Biochemist: This site on the CsbD-like domain-containing protein from Exiguobacterium is mostly helical, with small and branched nonpolar side chains set among lysines and acids. How does an antibody Fv cover the greasy parts while accommodating the charges?

Target: MKDGLNKKVDGLIDKAAGKAKEAVGKATDNQSLKREGQKDQVKGTAKEKTGQAQQNLESLKDERR

Starting Fv: VH: EVQLVESGGVLVKPGGSLKLSCAASGFTFSDYYMSWVRQTPEKRLEWVATIFDSGLVKYYTDDVKGRFTVSRDNARNNLFLQMSHLRSEDTGIYYCSRLRYSGGLGFWGRGTTLTVSS VL: DIQMTQSPTSLSVSVGETVTITCRISENIDNILAWYQQKEGKSPQLLVYAASNLEDGVPSRFSGSGSGTQYSLKINSLQSEDFGNYYCQHFNPLSLTFGGGTKVEIK

The two are predicted to dock like this:
């Protein structure tokens, strides 16, 4: 029931943390941290979209009942 | 079992310096973001600082920037808060906490009490 | 800056009553909101995360709800061990923000 919400929230947090890692990586010329931050943002966006789609499906199931 | 044990809180005069420690056990410390949160005598909770898993990314509440430094030793499972230019407003119970990815502080230590008074 | 207003500041209630604590936030926070309980002399403990998910081991009489700018913690049939302080908290990648707290005490 709440799996879609949890995944969306986890995705939003991963995106925020990834943006922070990317910013610090750029400011300190740390390419590994920069790329890790970019990767976390991609993972976070995927989780956010998956979680939103799951919430939408849960809402449709409730309406059909 | 996850355990977080803070230490180092004492009475310090204004302008003084102090380093707090947090010993972590029962989990893979290097996998987690960690936070310091303090509780004022009025029982308000105030976030102080967050440090990311590798120790390279750090964030602070505005009123401690330039005075406090958070750090970690992943080999020894320790979290630290180095404080300087302490003010009476810094008085409180300091907790270390493990940040969970679902947006909460899932485990808290027992706290260590800092009093800044002349 | 995200501003959080937690109400009420205090409650005086009897065992068995139902309690609702509200947290209002100055902007939409996408359900990134947690609730904590702190008993006298103890550290805070997480009750609810992501607005509505109960932390493992938390009694089912606790529930979180809300969305957007308004969130609530409800305690159905309050028990004697539920007295203490309650806090809401929002996570922002640049900061964590706590509500001002609600003291729930025995009538």
């Amino acid at each position: 029931m709440k799996d879609g919400l949890n995944k969306k929230v986890d995705g939003l947090i991963d995106k925020a943390a990834g943006k922070a890692k990317e910013a610090v990586g750029k400011a300190t010329d740390n390419q590994s941290l920069k790329r890790e931050g970019q990767k976390d943002q991609v993972k976070g966006t995927a989780k956010e979209k998956t979680g939103q789609a799951q919430q939408n499906l849960e809402s449709l199931k409730d309406e059909r009942r | 079992e996850v355990q977080l044990v803070e230490s180092g809180g004492v009475l310090v005069k204004p302008g003084g310096s102090l380093k707090l420690s947090c010993a972590a056990s029962g989990f893979t410390f290097s996998d987690y973001y960690m936070s310091w949160v303090r509780q004022t005598p009025e029982k308000r909770l105030e976030w102080v600082a967050t440090i990311f898993d590798s120790g390279l990314v750090k964030y602070y509440t505005d009123d401690v920037k330039g005075r406090f430094t958070v750090s970690r030793d992943n080999a020894r499972n320790n979290l630290f808060l180095q404080m300087s230019h302490l003010r009476s407003e810094d008085t409180g119970i300091y907790y270390c906490s493990r940040l969970r990815y679902s947006g909460g502080l899932g485990f808290w230590g027992r706290g260590t009490t800092l009093t800044v008074s002349s | 800056d995200i501003q959080m207003t937690q109400s009420p500041t205090s409650l005086s209630v009897s065992v068995g009553e139902t309690v609702t604590i509200t947290c209002r936030i100055s902007e939409n926070i996408d359900n990134i909101l947690a609730w904590y309980q702190q008993k006298e002399g103890k550290s805070p403990q997480l009750l609810v995360y992501a607005a509505s998910n109960l932390e493992d081991g938390v009694p089912s009489r606790f529930s979180g709800s809300g969305s957007g700018t308004q969130y609530s913690l409800k305690i159905n049939s309050l028990q004697s061990e539920d007295f203490g302080n309650y806090y809401c908290q929002h996570f922002n990648p640049l900061s964590l923000t706590f509500g001002g707290g609600t003291k729930v005490e025995i009538k």

Structural biologist: Every structure and outcome here is computed, and none has been confirmed by experiment. Numbering is sequential along each chain; H: and L: mark the binder's heavy and light chains, and target residues have no prefix. The best design so far is the reference.

Biochemist: What does L:Asp30Phe do in CDR-L1?

Structural biologist: It is far inferior by the score. The aspartate rests against Leu12, which might seem to invite a ring, but the model cannot place this variant reliably.

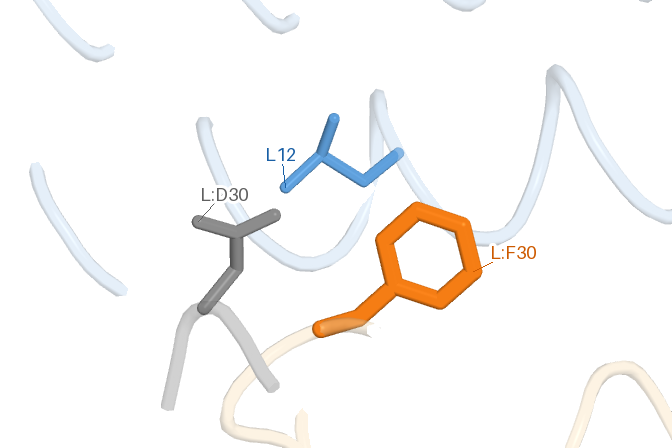
L:Asp30Phe beside Leu12, with the old side chain gray, the new one orange and the target blue. These views use one predicted model apiece and draw its polar contacts as dashes; a bond that most other predictions lack is treated as absent in the text.

Biochemist: And H:Asp53Arg, in CDR-H2?

Structural biologist: That is much less likely to bind, by the model. The aspartate sits near the like-charged Glu36, yet reversing its charge leaves no dependable pose. Arginine may fare badly beside Lys21.

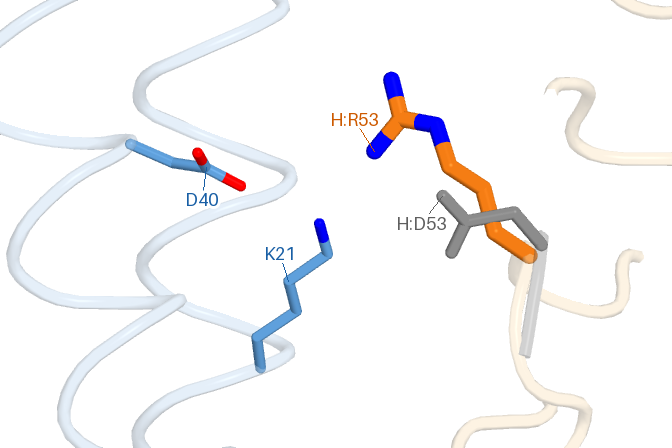
H:Asp53Arg laid onto the reference pose, with Lys21 and Asp40.

Biochemist: What about L:Asp30Glu?

Structural biologist: The score is about level, so the reference stays. Glutamate keeps the Leu12 contact and reaches Lys8 for a salt bridge, but H:Ser102 loses its backbone hydrogen bond to Asp10. The two changes may cancel.

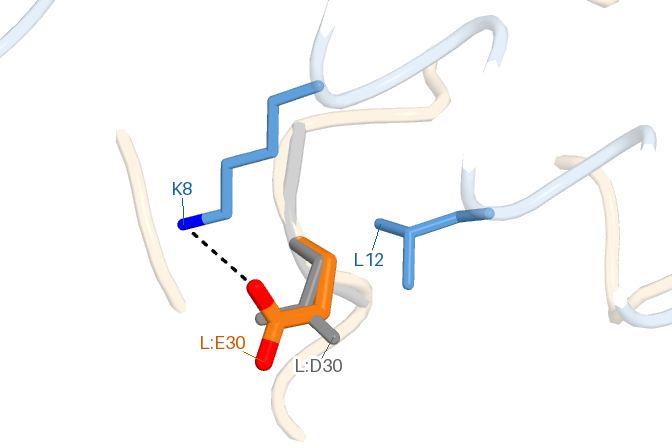
L:Asp30Glu with Lys8 and Leu12.

Biochemist: How does H:Asp53Glu + L:Asp30Val + L:Ser52Tyr fare?

Structural biologist: By the score, it is inferior. The original residues lie near Glu36, against Leu12 and just within reach of Leu5, respectively. The variant's placement is uncertain, and no single mutation can be blamed.

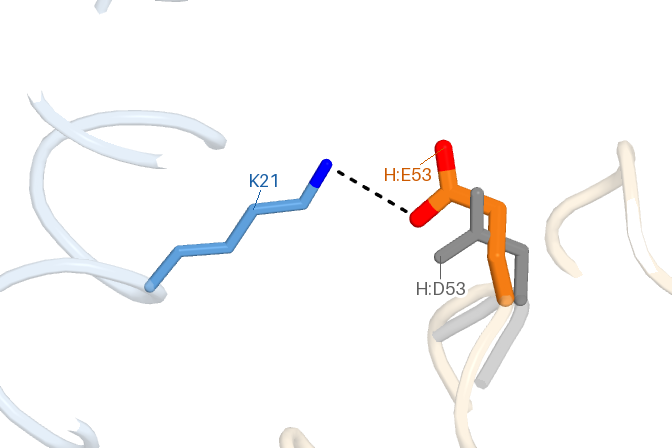
H:Asp53Glu with Lys21.

Biochemist: What happens with L:Asn53Thr, in CDR-L2?

Structural biologist: It is superior by the score and becomes the reference. Asparagine hydrogen-bonds to Asn6, whereas threonine only grazes Asp3 and Asn6. Elsewhere H:Tyr33 gains contact with Lys21, while H:Ser102 loses a hydrogen bond to Asp10. These contacts do not readily explain the gain.

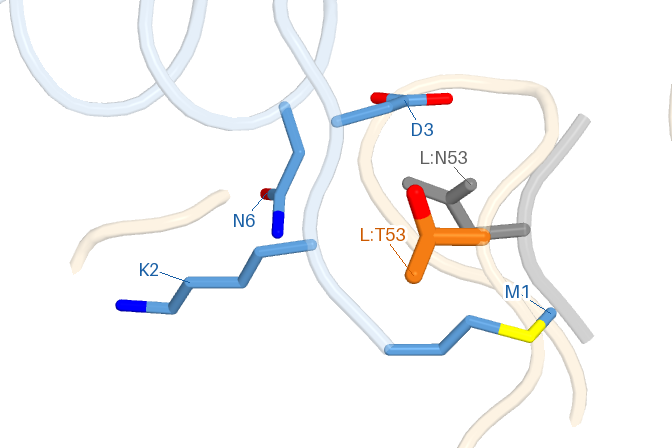
L:Asn53Thr with Lys2, Asp3 and Asn6.

Biochemist: And H:Tyr33Asn, in CDR-H1?

Structural biologist: By the model, binding is far less likely. Tyrosine lies against Ala17 and Lys21 and hydrogen-bonds to that lysine. Asparagine, probably too short to do both, gives no trustworthy pose.

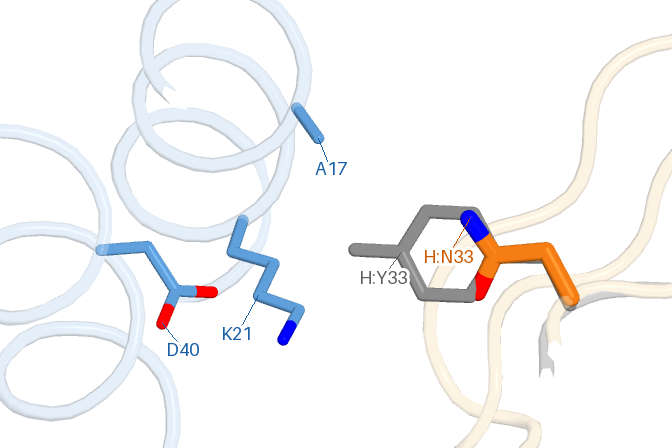
H:Tyr33Asn laid onto the reference pose, with Ala17 and Lys21.

Biochemist: What does L:Phe91Glu do in CDR-L3?

Structural biologist: It is inferior by a wide margin on the score. Phenylalanine covers Ile13, and with glutamate the model finds no settled arrangement. Burying a charge against that hydrocarbon is presumably costly.

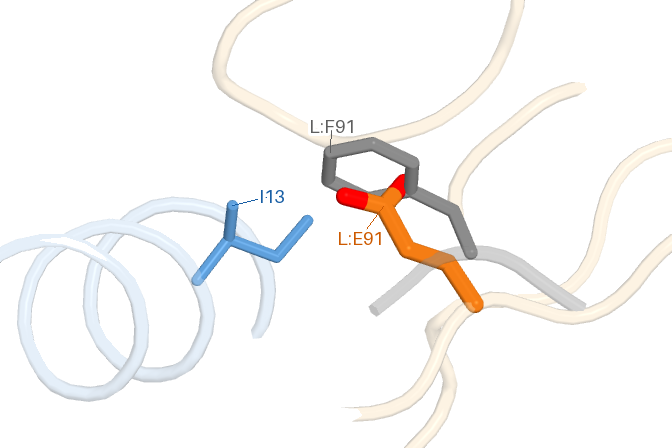
L:Phe91Glu laid onto the reference pose, with Ile13.

Biochemist: Take H:Phe52Gln + H:Asp53Ser + L:Asn31Tyr.

Structural biologist: That variant is much less likely to bind, by the model, and cannot be positioned reliably. In the reference, H:Phe52 spans Ala17, Ala20 and Lys21, H:Asp53 now forms a salt bridge with Lys21, and L:Asn31 meets Leu5. Losing the ring or the charge could matter, but this trial cannot separate the effects.

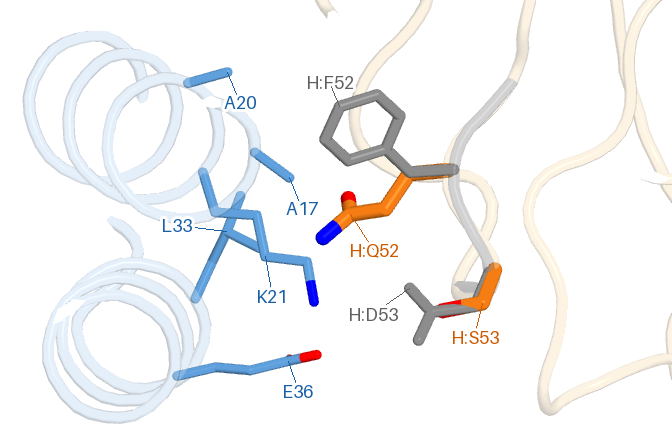
H:Phe52Gln + H:Asp53Ser laid onto the reference pose, with Ala17, Ala20, Lys21 and Glu36.

Biochemist: What about H:Tyr33Thr?

Structural biologist: The score makes it far inferior, and the pose is unresolved. Threonine has a hydroxyl but, like asparagine, lacks the ring and its reach, which suggests that polarity alone cannot serve Ala17 and Lys21.

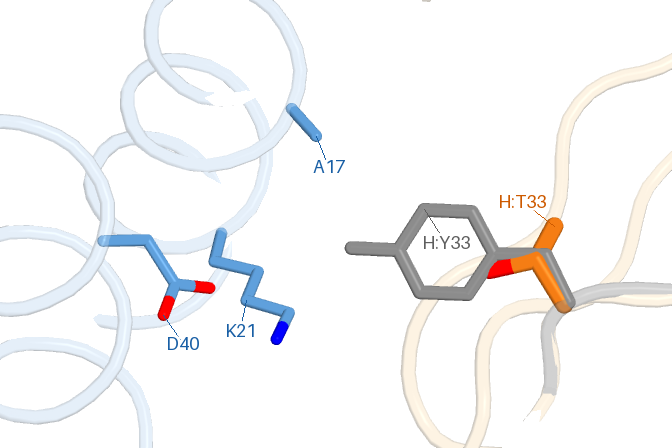
H:Tyr33Thr laid onto the reference pose, with Ala17 and Lys21.

Biochemist: And L:Thr53Phe?

Structural biologist: It is less likely to bind, by the model. The ring presses against Asp3, Leu5 and Asn6, where threonine hardly makes contact. This partly polar spot may suit a small residue better than a bulky hydrophobe.

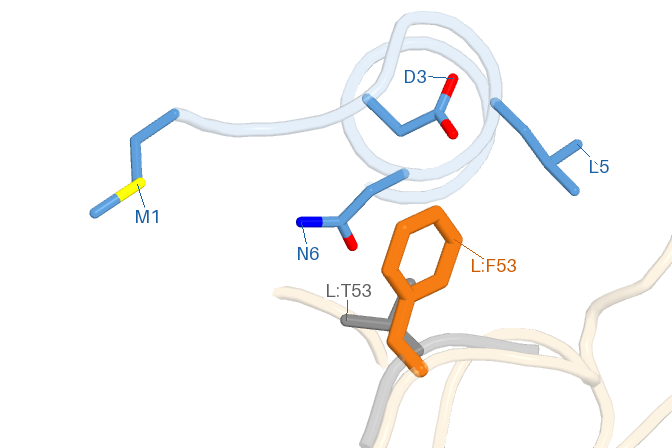
L:Thr53Phe with Asp3, Leu5 and Asn6.

Biochemist: How does H:Tyr101Leu + H:Ser102Thr + H:Gly103Gln do in CDR-H3?

Structural biologist: It is far inferior by the score. Originally the tyrosine skims Asp10, Ile13 and Asp14, the serine sits against Asp10, and the glycine brushes Ile13. The variant has no reliable placement; added bulk at the serine or glycine might crowd the helix, though neither is tested alone.

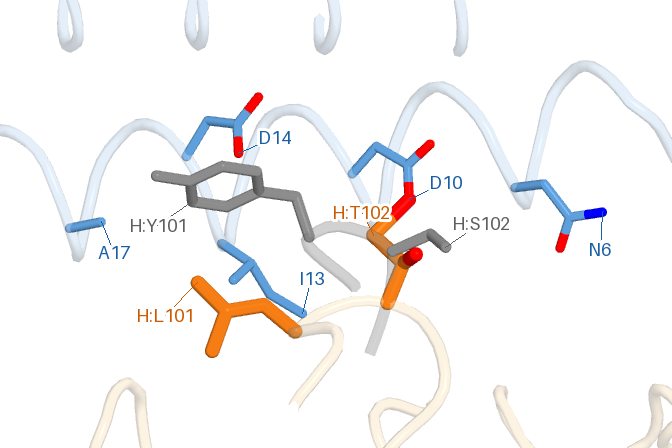
H:Ser102Thr + H:Tyr101Leu with Asp10, Ile13 and Asp14.

Biochemist: What does L:Phe91Tyr do?

Structural biologist: By the model it is more likely to bind, making it the new reference. The ring still covers Ile13. L:Leu94 gains Ala16 and Ala20, while L:Pro93 leaves Ala16 and the salt bridge from H:Asp53 to Lys21 disappears. The hydroxyl shows no hydrogen bond to the target, so the benefit may come from the loop resettling.

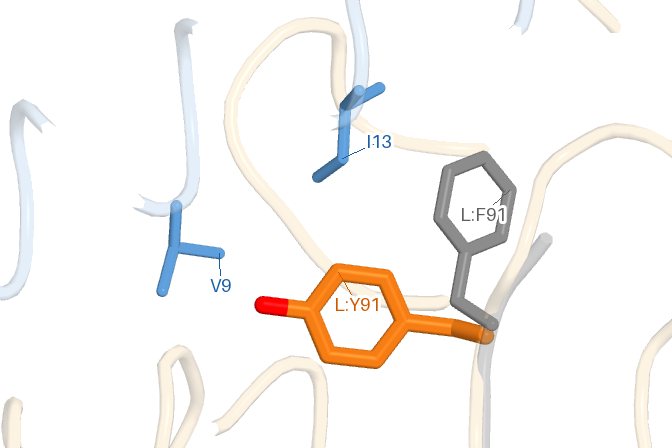
L:Phe91Tyr with Val9 and Ile13.

Biochemist: And H:Tyr101Gly + L:Asn31Gly + L:Leu96Ser?

Structural biologist: This set is superior by the score and is carried forward. H:Gly101 grazes the target much as tyrosine does, L:Gly31 trades Leu5 for a faint touch on Val9, and neither residue at L:96 steadily contacts the target. H:Ser102 gains a hydrogen bond to Asn6 and contact with Val9, and the Lys21 salt bridge returns, though L:Pro93 loses Ala17. Smaller side chains may let the loops seat better, but the credit belongs to the set.

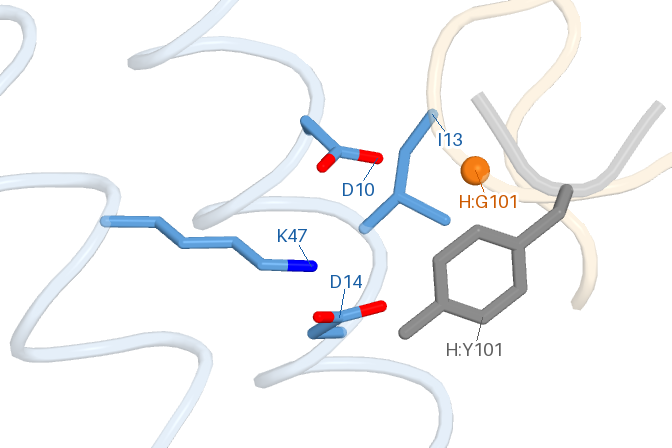
H:Tyr101Gly with Asp10, Ile13 and Asp14.

Biochemist: What about H:Leu56Tyr?

Structural biologist: It is about as likely to bind, by the model, and the reference stands. Both side chains lean on Leu33, so either nonpolar surface seems adequate.

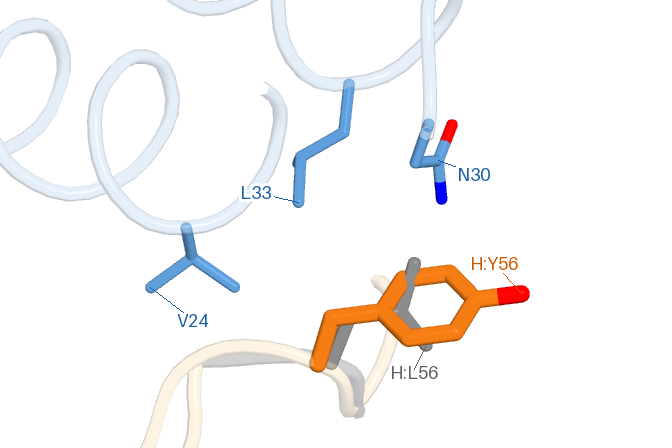
H:Leu56Tyr with Val24, Asn30 and Leu33.

Biochemist: How does H:Gly101Phe + L:Ile32Leu + L:Thr53Asn fare?

Structural biologist: By the score, it is far inferior. Phenylalanine still only skims Asp10 and Ile13, leucine adds Leu12 to isoleucine's Val9 and Ile13, and asparagine hydrogen-bonds to Asn6 again. L:Pro93 gains Ala16 and Ala17. However, H:Ser102 loses Asn6 and Val9, and the Lys21 salt bridge breaks. Those losses may outweigh the gains, with no one mutation clearly responsible.

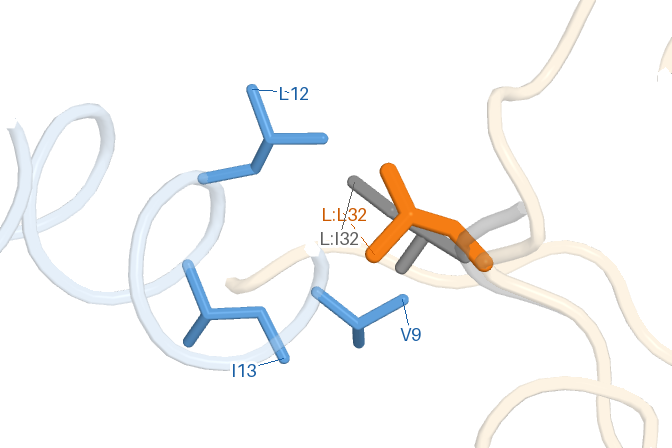
L:Ile32Leu with Val9, Leu12 and Ile13.

Biochemist: And H:Phe52Gly?

Structural biologist: Binding is much less likely, by the model. Glycine keeps none of the ring's contacts with Ala17, Ala20 and Lys21. H:Tyr33 also loses Ala17 and its hydrogen bond to Lys21, and H:Asp53 its salt bridge, while L:Ile32 gains Leu12 and L:Pro93 gains Ala17. The ring appears to hold its neighbors in position.

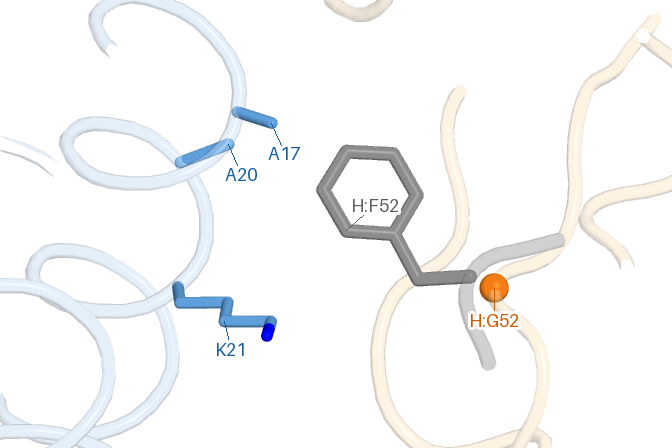
H:Phe52Gly with Ala17, Ala20 and Lys21.

Biochemist: Which design is best overall?

Structural biologist: The one carrying L:Asn53Thr + L:Phe91Tyr + H:Tyr101Gly + L:Asn31Gly + L:Leu96Ser. It is far superior to the start by the score, and its interface is predicted with confidence.

Final Fv: VH: EVQLVESGGVLVKPGGSLKLSCAASGFTFSDYYMSWVRQTPEKRLEWVATIFDSGLVKYYTDDVKGRFTVSRDNARNNLFLQMSHLRSEDTGIYYCSRLRGSGGLGFWGRGTTLTVSS VL: DIQMTQSPTSLSVSVGETVTITCRISENIDGILAWYQQKEGKSPQLLVYAASTLEDGVPSRFSGSGSGTQYSLKINSLQSEDFGNYYCQHYNPLSSTFGGGTKVEIK

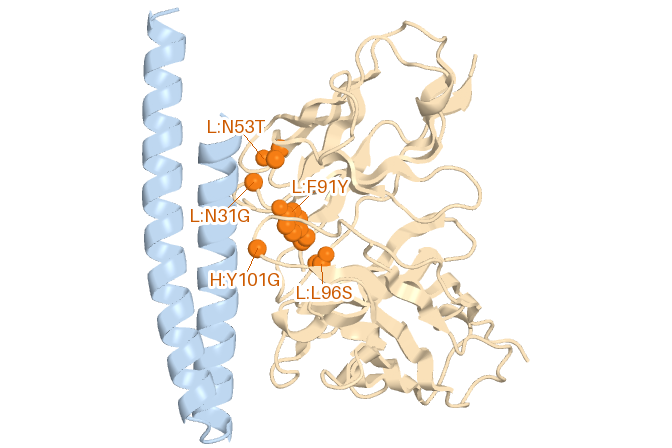
The final complex, with the target pale blue, the binder pale orange and side chains that differ from the start as orange spheres.

Biochemist: So what does this target want from a binder?

Structural biologist: The predictions favor aromatic rings over the helix's nonpolar face: H:Phe52 across Ala17, Ala20 and Lys21, H:Tyr33 covering Ala17 and hydrogen-bonding to Lys21, and L:Tyr91 on Ile13. They favor aspartate at H:53 to pair with Lys21, an acid at L:30, and leucine or tyrosine at H:56 against Leu33. In the best model, L:Ile32 and L:Leu94 extend the nonpolar cover, and H:Ser102 hydrogen-bonds to Asn6 and Asp10.

Small residues are favored at the margins: threonine at L:53 and, as a group, glycines at H:101 and L:31 with serine at L:96. The predictions argue against shrinking the heavy-chain rings, placing a charge against Ile13, putting arginine at H:53, or putting phenylalanine at L:30 or L:53. An added contact alone is no assurance of stronger predicted binding.